The target was a sugar ABC transporter ATP-binding protein from Pseudomonadota.

Target sequence: MINQHPGGERPAAGLVMEQIGKRFASVTALNAVTLRLNPGEIHGLIGENGAGKSTLIKILAGVYQADSGSATLDGHPLPLGNPAAIEAAGIRVIHQELNLIPHFTVAESVFLGQEYRTRWGALDRRRMKAATAQFFQQNWQLAIDPERLVRDLSLAERKLVQIARALIDGAARLVVFDEPTAPWRRRRPVWSPPLSCACATRALPFCIFPTTSMR

Starting minibinder sequence: MTLEEFIKLLRKLAKKNPKLMMITLIAAAKSYGIEIRLFKTKDGKRYVEINQLEPDEDGIMRTYDIFLN

The predicted pose of the binder on its target:
């Protein structure tokens, strides 16, 4: 039978991190870690209170280089160690801290680092305000004033601005939440697995669960 | 925006774009002091259970269910 591995025909889909290793001096943070996310899946990284989860997220965000292993998104190699190139590849990280500038408007915050320009090179503020308002209306049915200042927003509204910034260009392929805790896992029994160092630490993860899986 | 207004937004979004609904919920959950659980019924329906972690002014901790399909 001629049926070969379907990876080339079926989309080489989603995120693949293979055999990722990372050390800091004598401490091994990651030892041959493999992670696969299929398109349309939501996966939780179970939040250990260790270096492993945050290190893996920082490698994925391009903040760290991996010492070993490889990563692809939709079949294309990821340029680990280069945050701007990782963002350009469609990986968007939503951090726990907002890091929004209080005196910026909603539109300025959404478009920071991705501003539209006129053909003469000036900022196209009208276009950015319109796109911001349209994004909120189309996706959340919210009439947000794009000229409102971040400091005048509620905490929840600031989170929506953060999401809009990550998604406004339509090029996001993977959304990663960098939250140290999530209440999802408080119901797990407090039984430590024997001797598996990567699994010995528990934190309250802020996890994305697969939509196709039963719990 | 109040939690009730947020839940209404999520219900509308769940019908239109379940992925964005989950992104929005996860990103803002801490701001509202809520816990999230994802369930699947015997019939194959998927829903998210949203539980308040602290009581409202009336002393009640509410739960909201949002079906994804």
């Amino acid at each position: 039978m001629i049926n070969q591995h379907p990876g080339g025909e079926r989309p080489a889909a989603g995120l693949v991190m293979e055999q990722i290793g990372k050390r800091f001096a004598s401490v091994t943070a990651l030892n041959a870690v493999t992670l696969r996310l299929n398109p349309g899946e939501i996966h939780g990284l179970i939040g250990e209170n260790g270096a492993g989860k945050s290190t893996l997220i920082k490698i994925l965000a391009g903040v760290y280089q991996a010492d070993s292993g490889s990563a692809t998104l939709d079949g294309h190699p990821l340029p680990l160690g280069n945050p701007a190139a990782i963002e350009a590849a469609g990986i968007r990280v939503i951090h726990q801290e907002l890091n929004l500038i209080p005196h910026f408007t909603v539109a300025e915050s959404v478009f920071l680092g991705q501003e539209y320009r006129t053909r003469w090179g000036a900022l196209d503020r009208r276009r950015m305000k319109a796109a911001t308002a349209q994004f909120f209306q189309q996706n959340w049915q919210l009439a947000i004033d794009p000229e409102r200042l971040v400091r005048d927003l509620s905490l929840a509204e600031r989170k929506l601005v953060q999401i809009a910034r990550a998604l406004i260009d339509g090029a996001a392929r993977l959304v990663v939440f960098d939250e140290p805790t999530a209440p999802w896992r408080r119901r797990r029994p407090v039984w430590s697995p024997p001797l598996s160092c990567a699994c010995a630490t528990r934190a309250l993860p802020f996890c994305i669960f697969p939509t196709t899986s039963m719990r | 925006m109040t939690l009730e207004e947020f839940i209404k937004l999520l219900r509308k979004l769940a019908k239109k774009n379940p992925k964005l609904m989950m992104i929005t919920l996860i990103a803002a959950a801490k701001s509202y002091g809520i816990e999230i659980r994802l369930f699947k019924t015997k019939d194959g329906k998927r829903y998210v259970e949203i539980n308040q972690l602290e009581p409202d002014e009336d002393g009640i901790m509410r739960t909201y269910d949002i079906f994804l399909n």

All structures and shifts in binding described here were computed, and none was measured.

Round 1. Binding-wise, the T24V/L38E variant was predicted to be severely impaired relative to the starting design, which remained the incumbent. Binder T24, on helix 2, had donated or accepted a hydrogen bond with target W140, while binder L38, on strand 1, had no stable partner. The variant could not be placed reliably on the target. Valine lacks the threonine hydroxyl, a plausible cause, but this round could not separate that loss from the new charge at position 38.

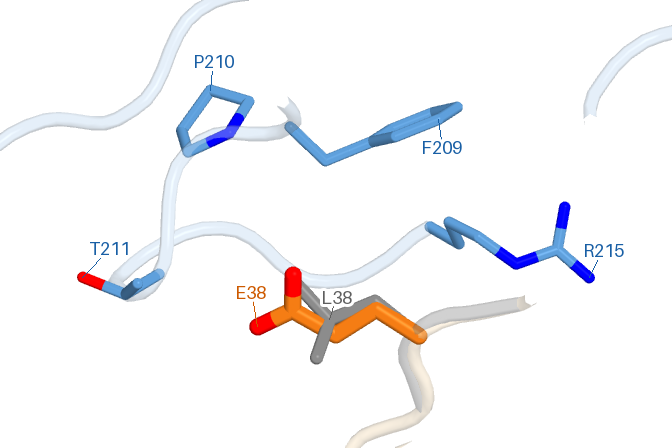
Binder change L38E, laid onto the incumbent's pose near target F209, P210, T211 and R215, with the old side chain gray, the new one orange and target residues blue. Throughout, dashed lines are the polar contacts of just the one model drawn; only those that persist from model to model count as bonds in the text.

Round 2. Entry for K30R/S31K; relative to the incumbent, predicted binding deteriorated. On binder helix 2, K30 had grazed target Q96 and S31 had rested against target L155. No dependable pose emerged afterwards. The pair kept one positive charge and added another near target K159, so repulsion or crowding may have contributed. Neither change was kept.

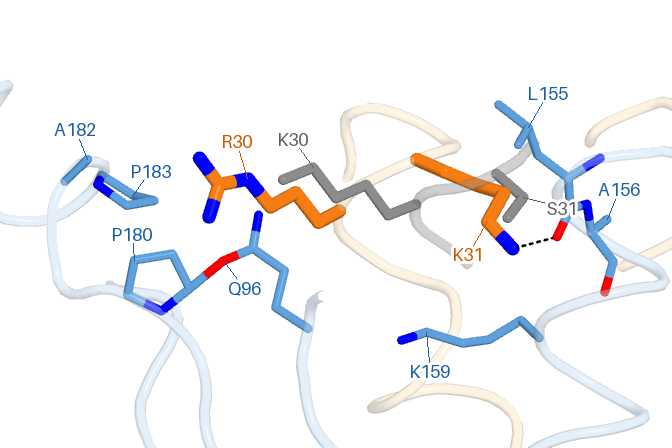
Binder changes K30R/S31K with target Q96, L155, A156 and K159.

Round 3. The predicted effect of K16L/T24K on target engagement was a large reduction relative to the incumbent. Binder K16, on helix 1, had hydrogen-bonded to the backbone of target Q138, and binder T24 to target W140. Leucine cannot make the first bond, and lysine at position 24 would bring a long, charged side chain into mostly nonpolar surroundings. Either could explain why the variant had no well-defined pose, and the pair was dropped.

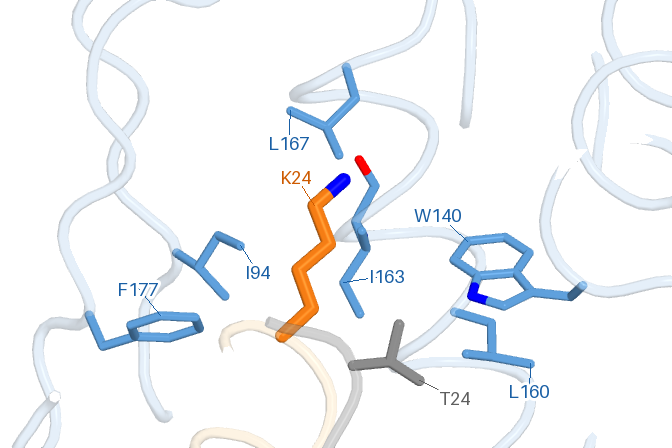
Binder change T24K, laid onto the incumbent's pose among target I94, W140, L160, I163, L167 and F177.

Round 4. Binding-wise, the L9Y variant was predicted to be strongly impaired, and it was set aside. Binder L9, on helix 1, had packed against target W140 and L142. With tyrosine there, the placement of the binder became uncertain. The rigid ring and its polar hydroxyl were probably a poor fit for a hydrophobic spot that had accommodated leucine.

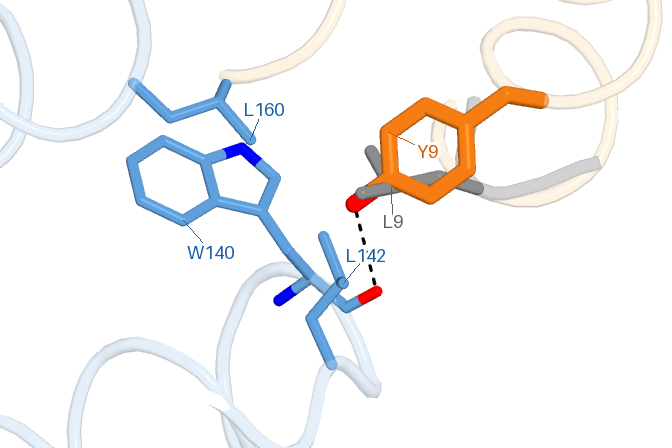
Binder change L9Y with target W140, L142 and L160.

Round 5. Entry for L38D; relative to the incumbent, predicted binding persisted about unchanged. Binder L38 had made no lasting contact, and the aspartate only brushed target W184. As the pose shifted, binder K30 came to rest on target T181, while binder I26 lost target I208. This strand position seemed to contribute little, and the incumbent stood.

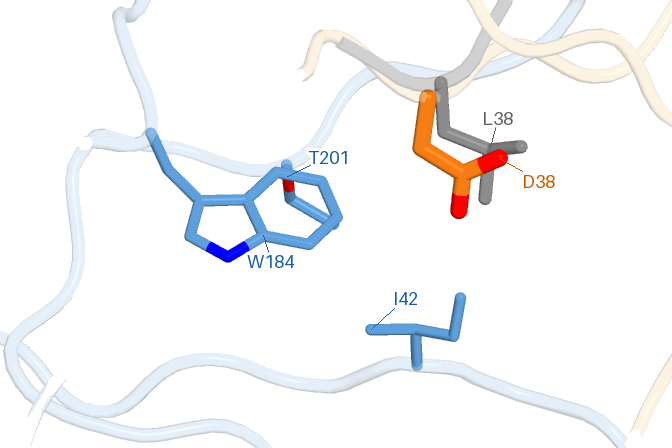
Binder change L38D near target I42, W184 and T201, with the old binder laid onto the new pose.

Round 6. The effect of M22R on modelled target engagement was a reduction relative to the incumbent, so methionine stayed. Binder M22, on helix 2, had only light contact with target I42 and W184, yet the arginine variant gave no trustworthy pose. A charged group may have been unwelcome beside those hydrophobic residues, even where the original contact was slight.

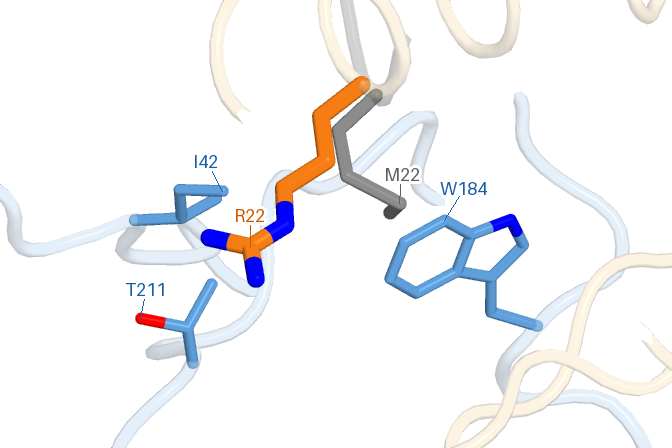
Binder change M22R, laid onto the incumbent's pose near target I42, W184 and T211.

Round 7. Binding-wise, the T24Y/L53R variant was computed to be greatly impaired and was not retained. Tyrosine put a bulky ring in place of the small binder residue that bonded to target W140. Arginine replaced a binder loop leucine that had lain against target P183. Both interactions were plausibly disrupted, but the complex was too uncertain to show this, and the loss could not be divided between the changes.

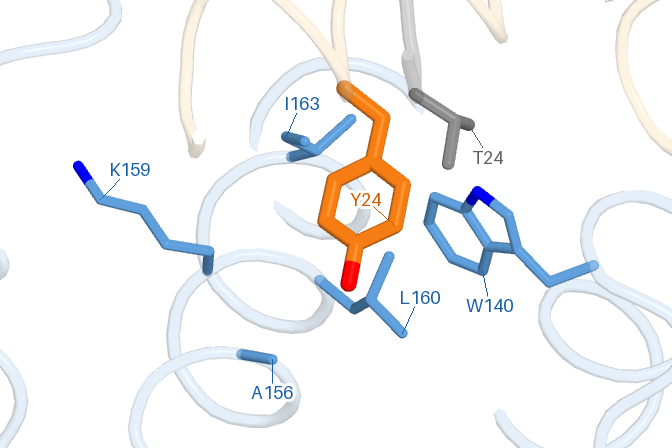
Binder change T24Y with target W140, A156, K159, L160 and I163.

Round 8. Entry for L20R; relative to the incumbent, predicted binding deteriorated sharply. Binder L20, on helix 2, had packed against N139 and W140 on a target helix. The variant found no convincing placement and was discarded. Arginine is costly to bury without an acidic partner, which probably made it unsuitable for this largely hydrophobic patch.

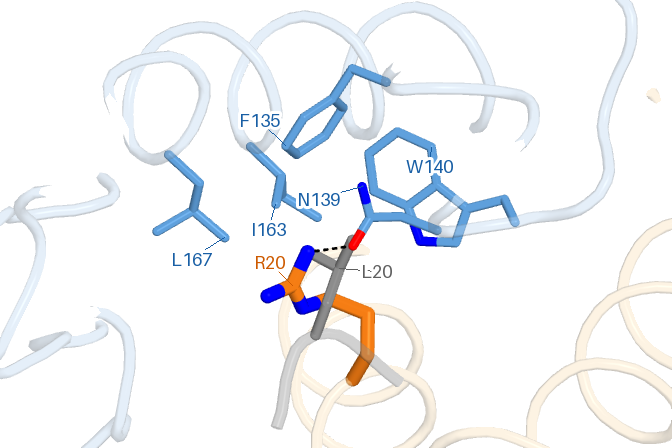
Binder change L20R with target F135, N139, W140, I163 and L167.

Round 9. The predicted effect of T24V alone on target engagement was a large reduction, and the incumbent was kept. No reliable pose remained, so this change was sufficient to cause a loss like that in round 1. Valine is nearly the same size and shape as threonine, with a methyl in place of the hydroxyl. That pointed to the hydroxyl, and its hydrogen bond to target W140, as the feature that mattered.

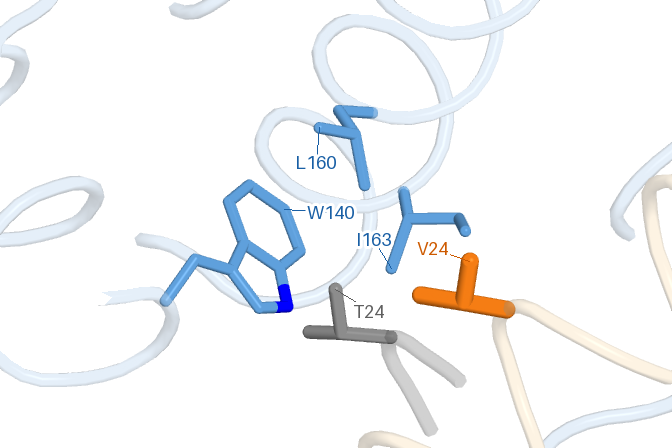
Binder change T24V with target W140, L160 and I163.

Round 10. Binding-wise, the T24I variant was predicted to be heavily impaired, and threonine stayed. Isoleucine kept the branching of binder T24 and offered more nonpolar surface, but it could not hydrogen-bond to target W140, and the pose was again unresolved. Added hydrophobicity apparently could not replace a small, well-placed polar group.

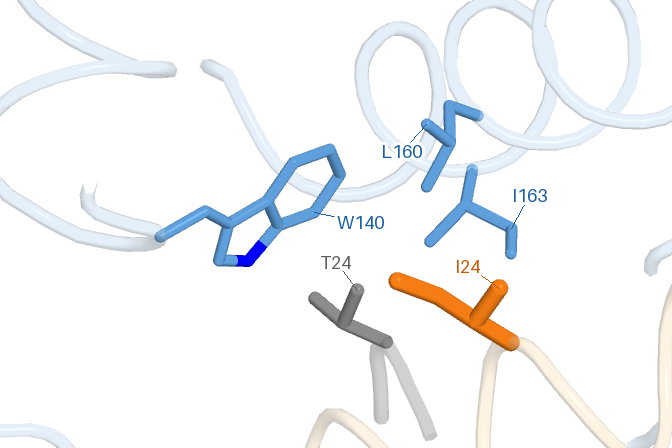
Binder change T24I with target W140, L160 and I163.

Round 11. Entry for L9M/K30D; relative to the incumbent, predicted binding improved, and both changes were carried forward. Binder M9 packed against target W140 and L142 as leucine had, its flexible chain apparently fitting where tyrosine had not. Whereas binder K30 had only skimmed target Q96, D30 hydrogen-bonded to it and formed a salt bridge with target K159. The pose shifted, and binder A28 also met K159. The charge reversal was the likelier source of the gain, although neither change was tested alone.

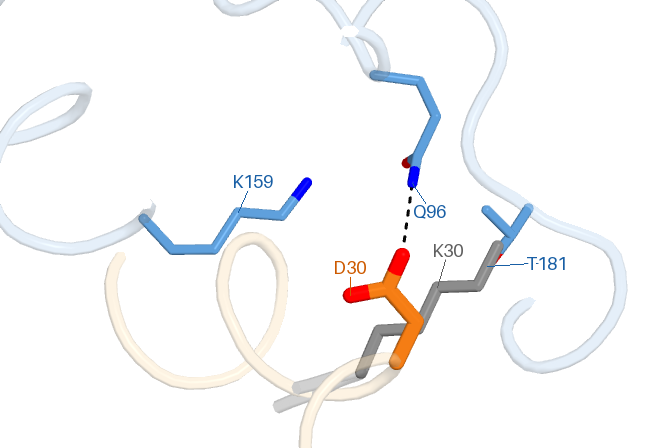
Binder change K30D with target Q96, K159 and T181.

Round 12. With A29V/L38H, modelled target engagement was comparable to that of the incumbent, which stayed in place. Binder A29, on helix 2, had no regular partner, and valine just reached target P183 and W184. Binder L38 lay against target I42 and T201 in the incumbent's pose, whereas histidine held no steady contact. The variant adopted a different pose, so these local differences were a weak guide to why the outcome was level.

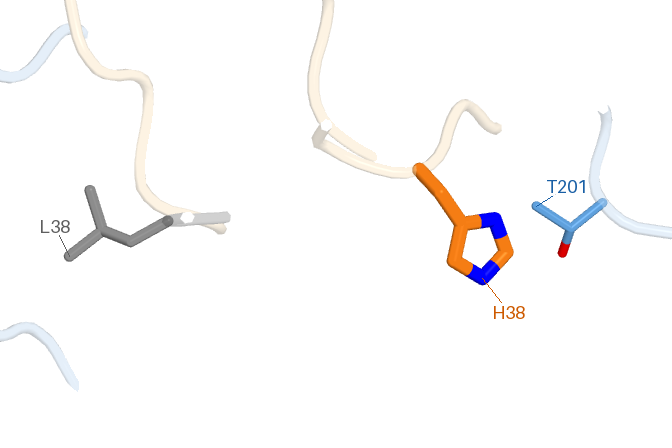
Binder change L38H near target T201, with the old binder laid onto the new pose.

Round 13. Binding-wise, the K19E variant was predicted to be improved, and it became the incumbent. Binder K19, on helix 2, had no persistent contact, while glutamate packed against target P210 and T211. In the shifted pose, binder L20, E35 and L38 gained contacts with target M214, R185 and W184, respectively, and binder M9 lost target L142. E19 showed no salt bridge, so the benefit may have come from the way the whole binder settled.

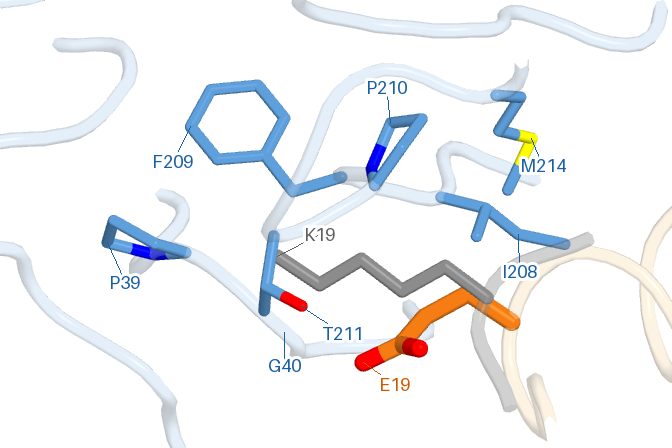
Binder change K19E with target I208, F209, P210, T211 and M214.

Round 14. Entry for L38F; relative to the incumbent, predicted binding remained much the same. Binder L38 had been resting on target W184, and phenylalanine lay against target I42 instead. The pose moved, separating binder E19 from target P210 and binder E35 from target R185. The ring seemed to trade one hydrophobic contact for another without net benefit, and leucine was retained.

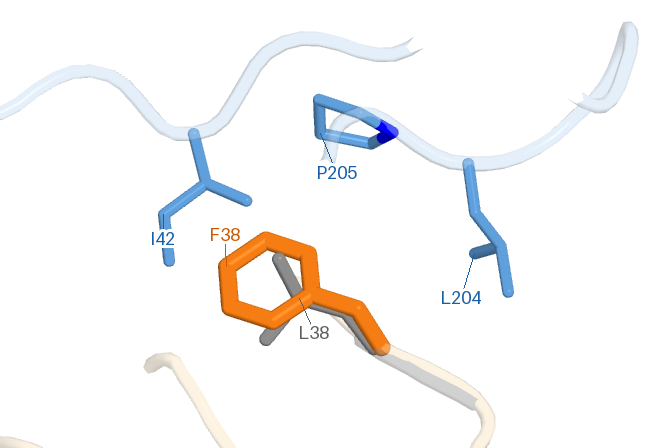
Binder change L38F near target I42, L204 and P205, with the old binder laid onto the new pose.

Round 15. The computed effect of N17L/S31W on target engagement was a large reduction relative to the incumbent, and the pair was rejected. Binder loop position 17 exchanged a faint contact with target M214 for one with target N139. Binder W31 packed against target L155 and A156, as serine had. Elsewhere, binder Y32, E35 and I36 lost target A156, R185 and W184, respectively, while binder M1 gained target L142 and binder L53 gained target R187. The bulky indole may have pushed its neighbours off the surface, but a cost from N17L could not be excluded.

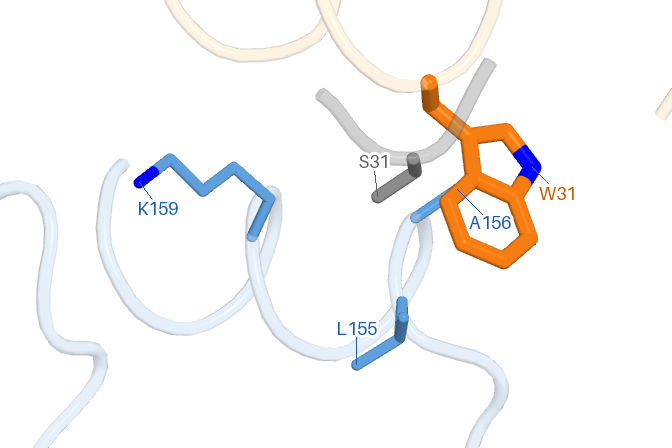
Binder change S31W with target L155, A156 and K159.

Round 16. Binding-wise, the L20V/D30Q variant was predicted to be impaired, leaving the incumbent as it was. The shorter valine at binder position 20 kept target N139 but lost M214. Binder D30 simply packed against target T181 in this incumbent's model, and glutamine kept that contact while hydrogen-bonding to target Q96 and T181. As the pose shifted, binder L13 gained target N139, binder E19 traded target P210 for L204, and binder I23 lost target I208. Reduced hydrophobic reach, the missing negative charge, or both may have outweighed the new hydrogen bonds.

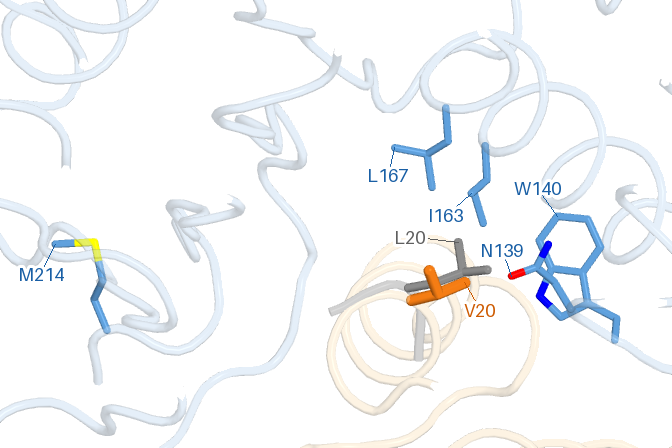
Binder change L20V with target N139, W140, I163, L167 and M214.

Round 17. Entry for T24Y alone; relative to the incumbent, predicted binding deteriorated steeply, and the change was dropped. Binder T24 had both packed against and hydrogen-bonded to target W140, and the variant yielded no credible pose. Tyrosine also has a hydroxyl, but carries it at the far end of a large ring, probably too far out to stand in for that of threonine.

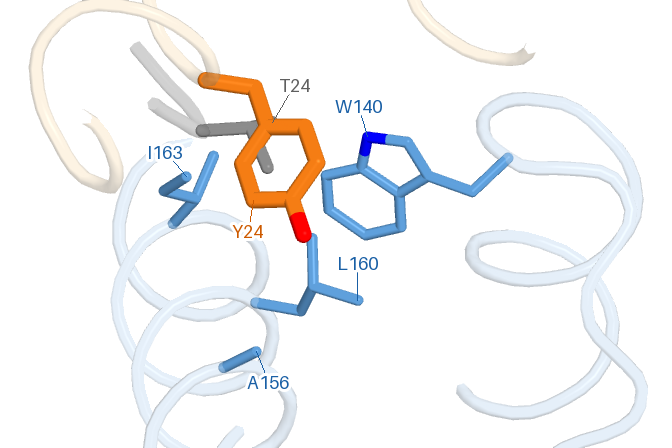
Binder change T24Y with target W140, A156, L160 and I163.

Round 18. The effect of S31V on predicted target engagement was an improvement over the incumbent, and the change was kept. Binder S31 had packed against target L155 and A156, and valine held both while also reaching K159. With a shift in pose, binder M1 gained target L142 and binder I23 lost target I208. A compact nonpolar side chain seemed to suit this helical surface, whereas the longer lysine and tryptophan had each appeared in a pair that fared worse.

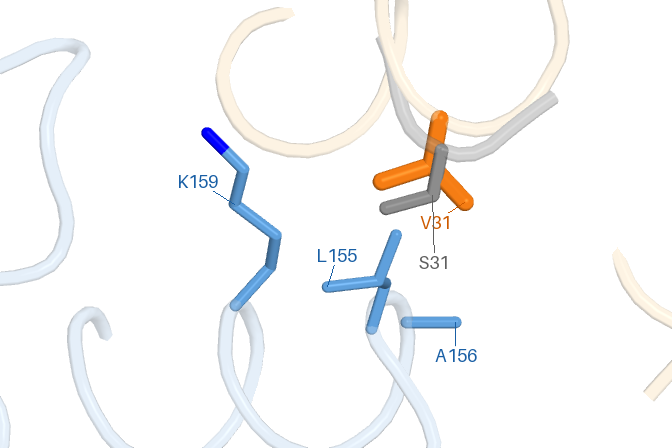
Binder change S31V with target L155, A156 and K159.

The best design of the series was this last incumbent, L9M/K19E/K30D/S31V. Its predicted binding ranked far above that of the start, and its interface was modelled with confidence.

Final sequence: MTLEEFIKMLRKLAKKNPELMMITLIAAADVYGIEIRLFKTKDGKRYVEINQLEPDEDGIMRTYDIFLN

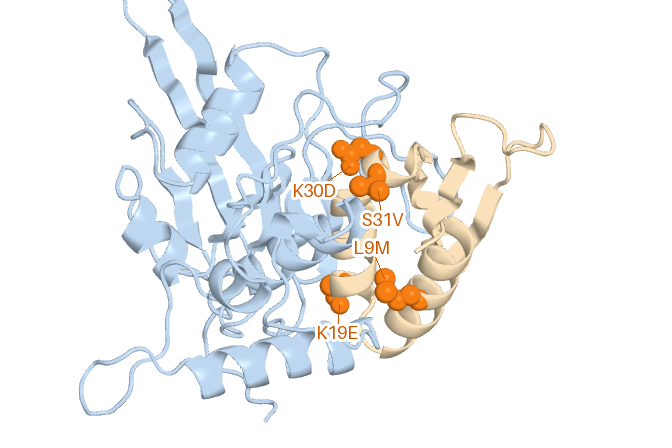
The whole final complex, with the target pale blue, the binder pale orange and the side chains of L9M/K19E/K30D/S31V as orange spheres.

The predictions favored a binder whose helix 2 carried the interface with mostly nonpolar side chains. In the final model, binder L20 lay on target N139, M22 on target I42, I23 on target I163, V175 and F177, I26 on target F177 and W184, and A27 on target I163. Within that face, the clearest preference was for threonine at binder position 24, small and able to hydrogen-bond to target W140. Further along, the favored arrangement was an acidic binder residue at 30, paired with target Q96 and K159, beside a compact hydrophobic one at 31. Glutamate was preferred to lysine at binder position 19, though the final contacts did not explain why.

On the flanks, a flexible aliphatic side chain at binder position 9 covered target W140, binder K16 bonded to the backbone of target Q138, and binder E35 and I36 lay against target R185 and W184. Binder position 38 was permissive, accepting aspartate, phenylalanine and, alongside A29V, histidine. The predictions argued against replacing binder T24 with valine, isoleucine or tyrosine, against arginine at 20 or 22, and against tyrosine at 9. On the weaker evidence of paired changes, they also disfavored lysine at 24 and long or bulky side chains at 31.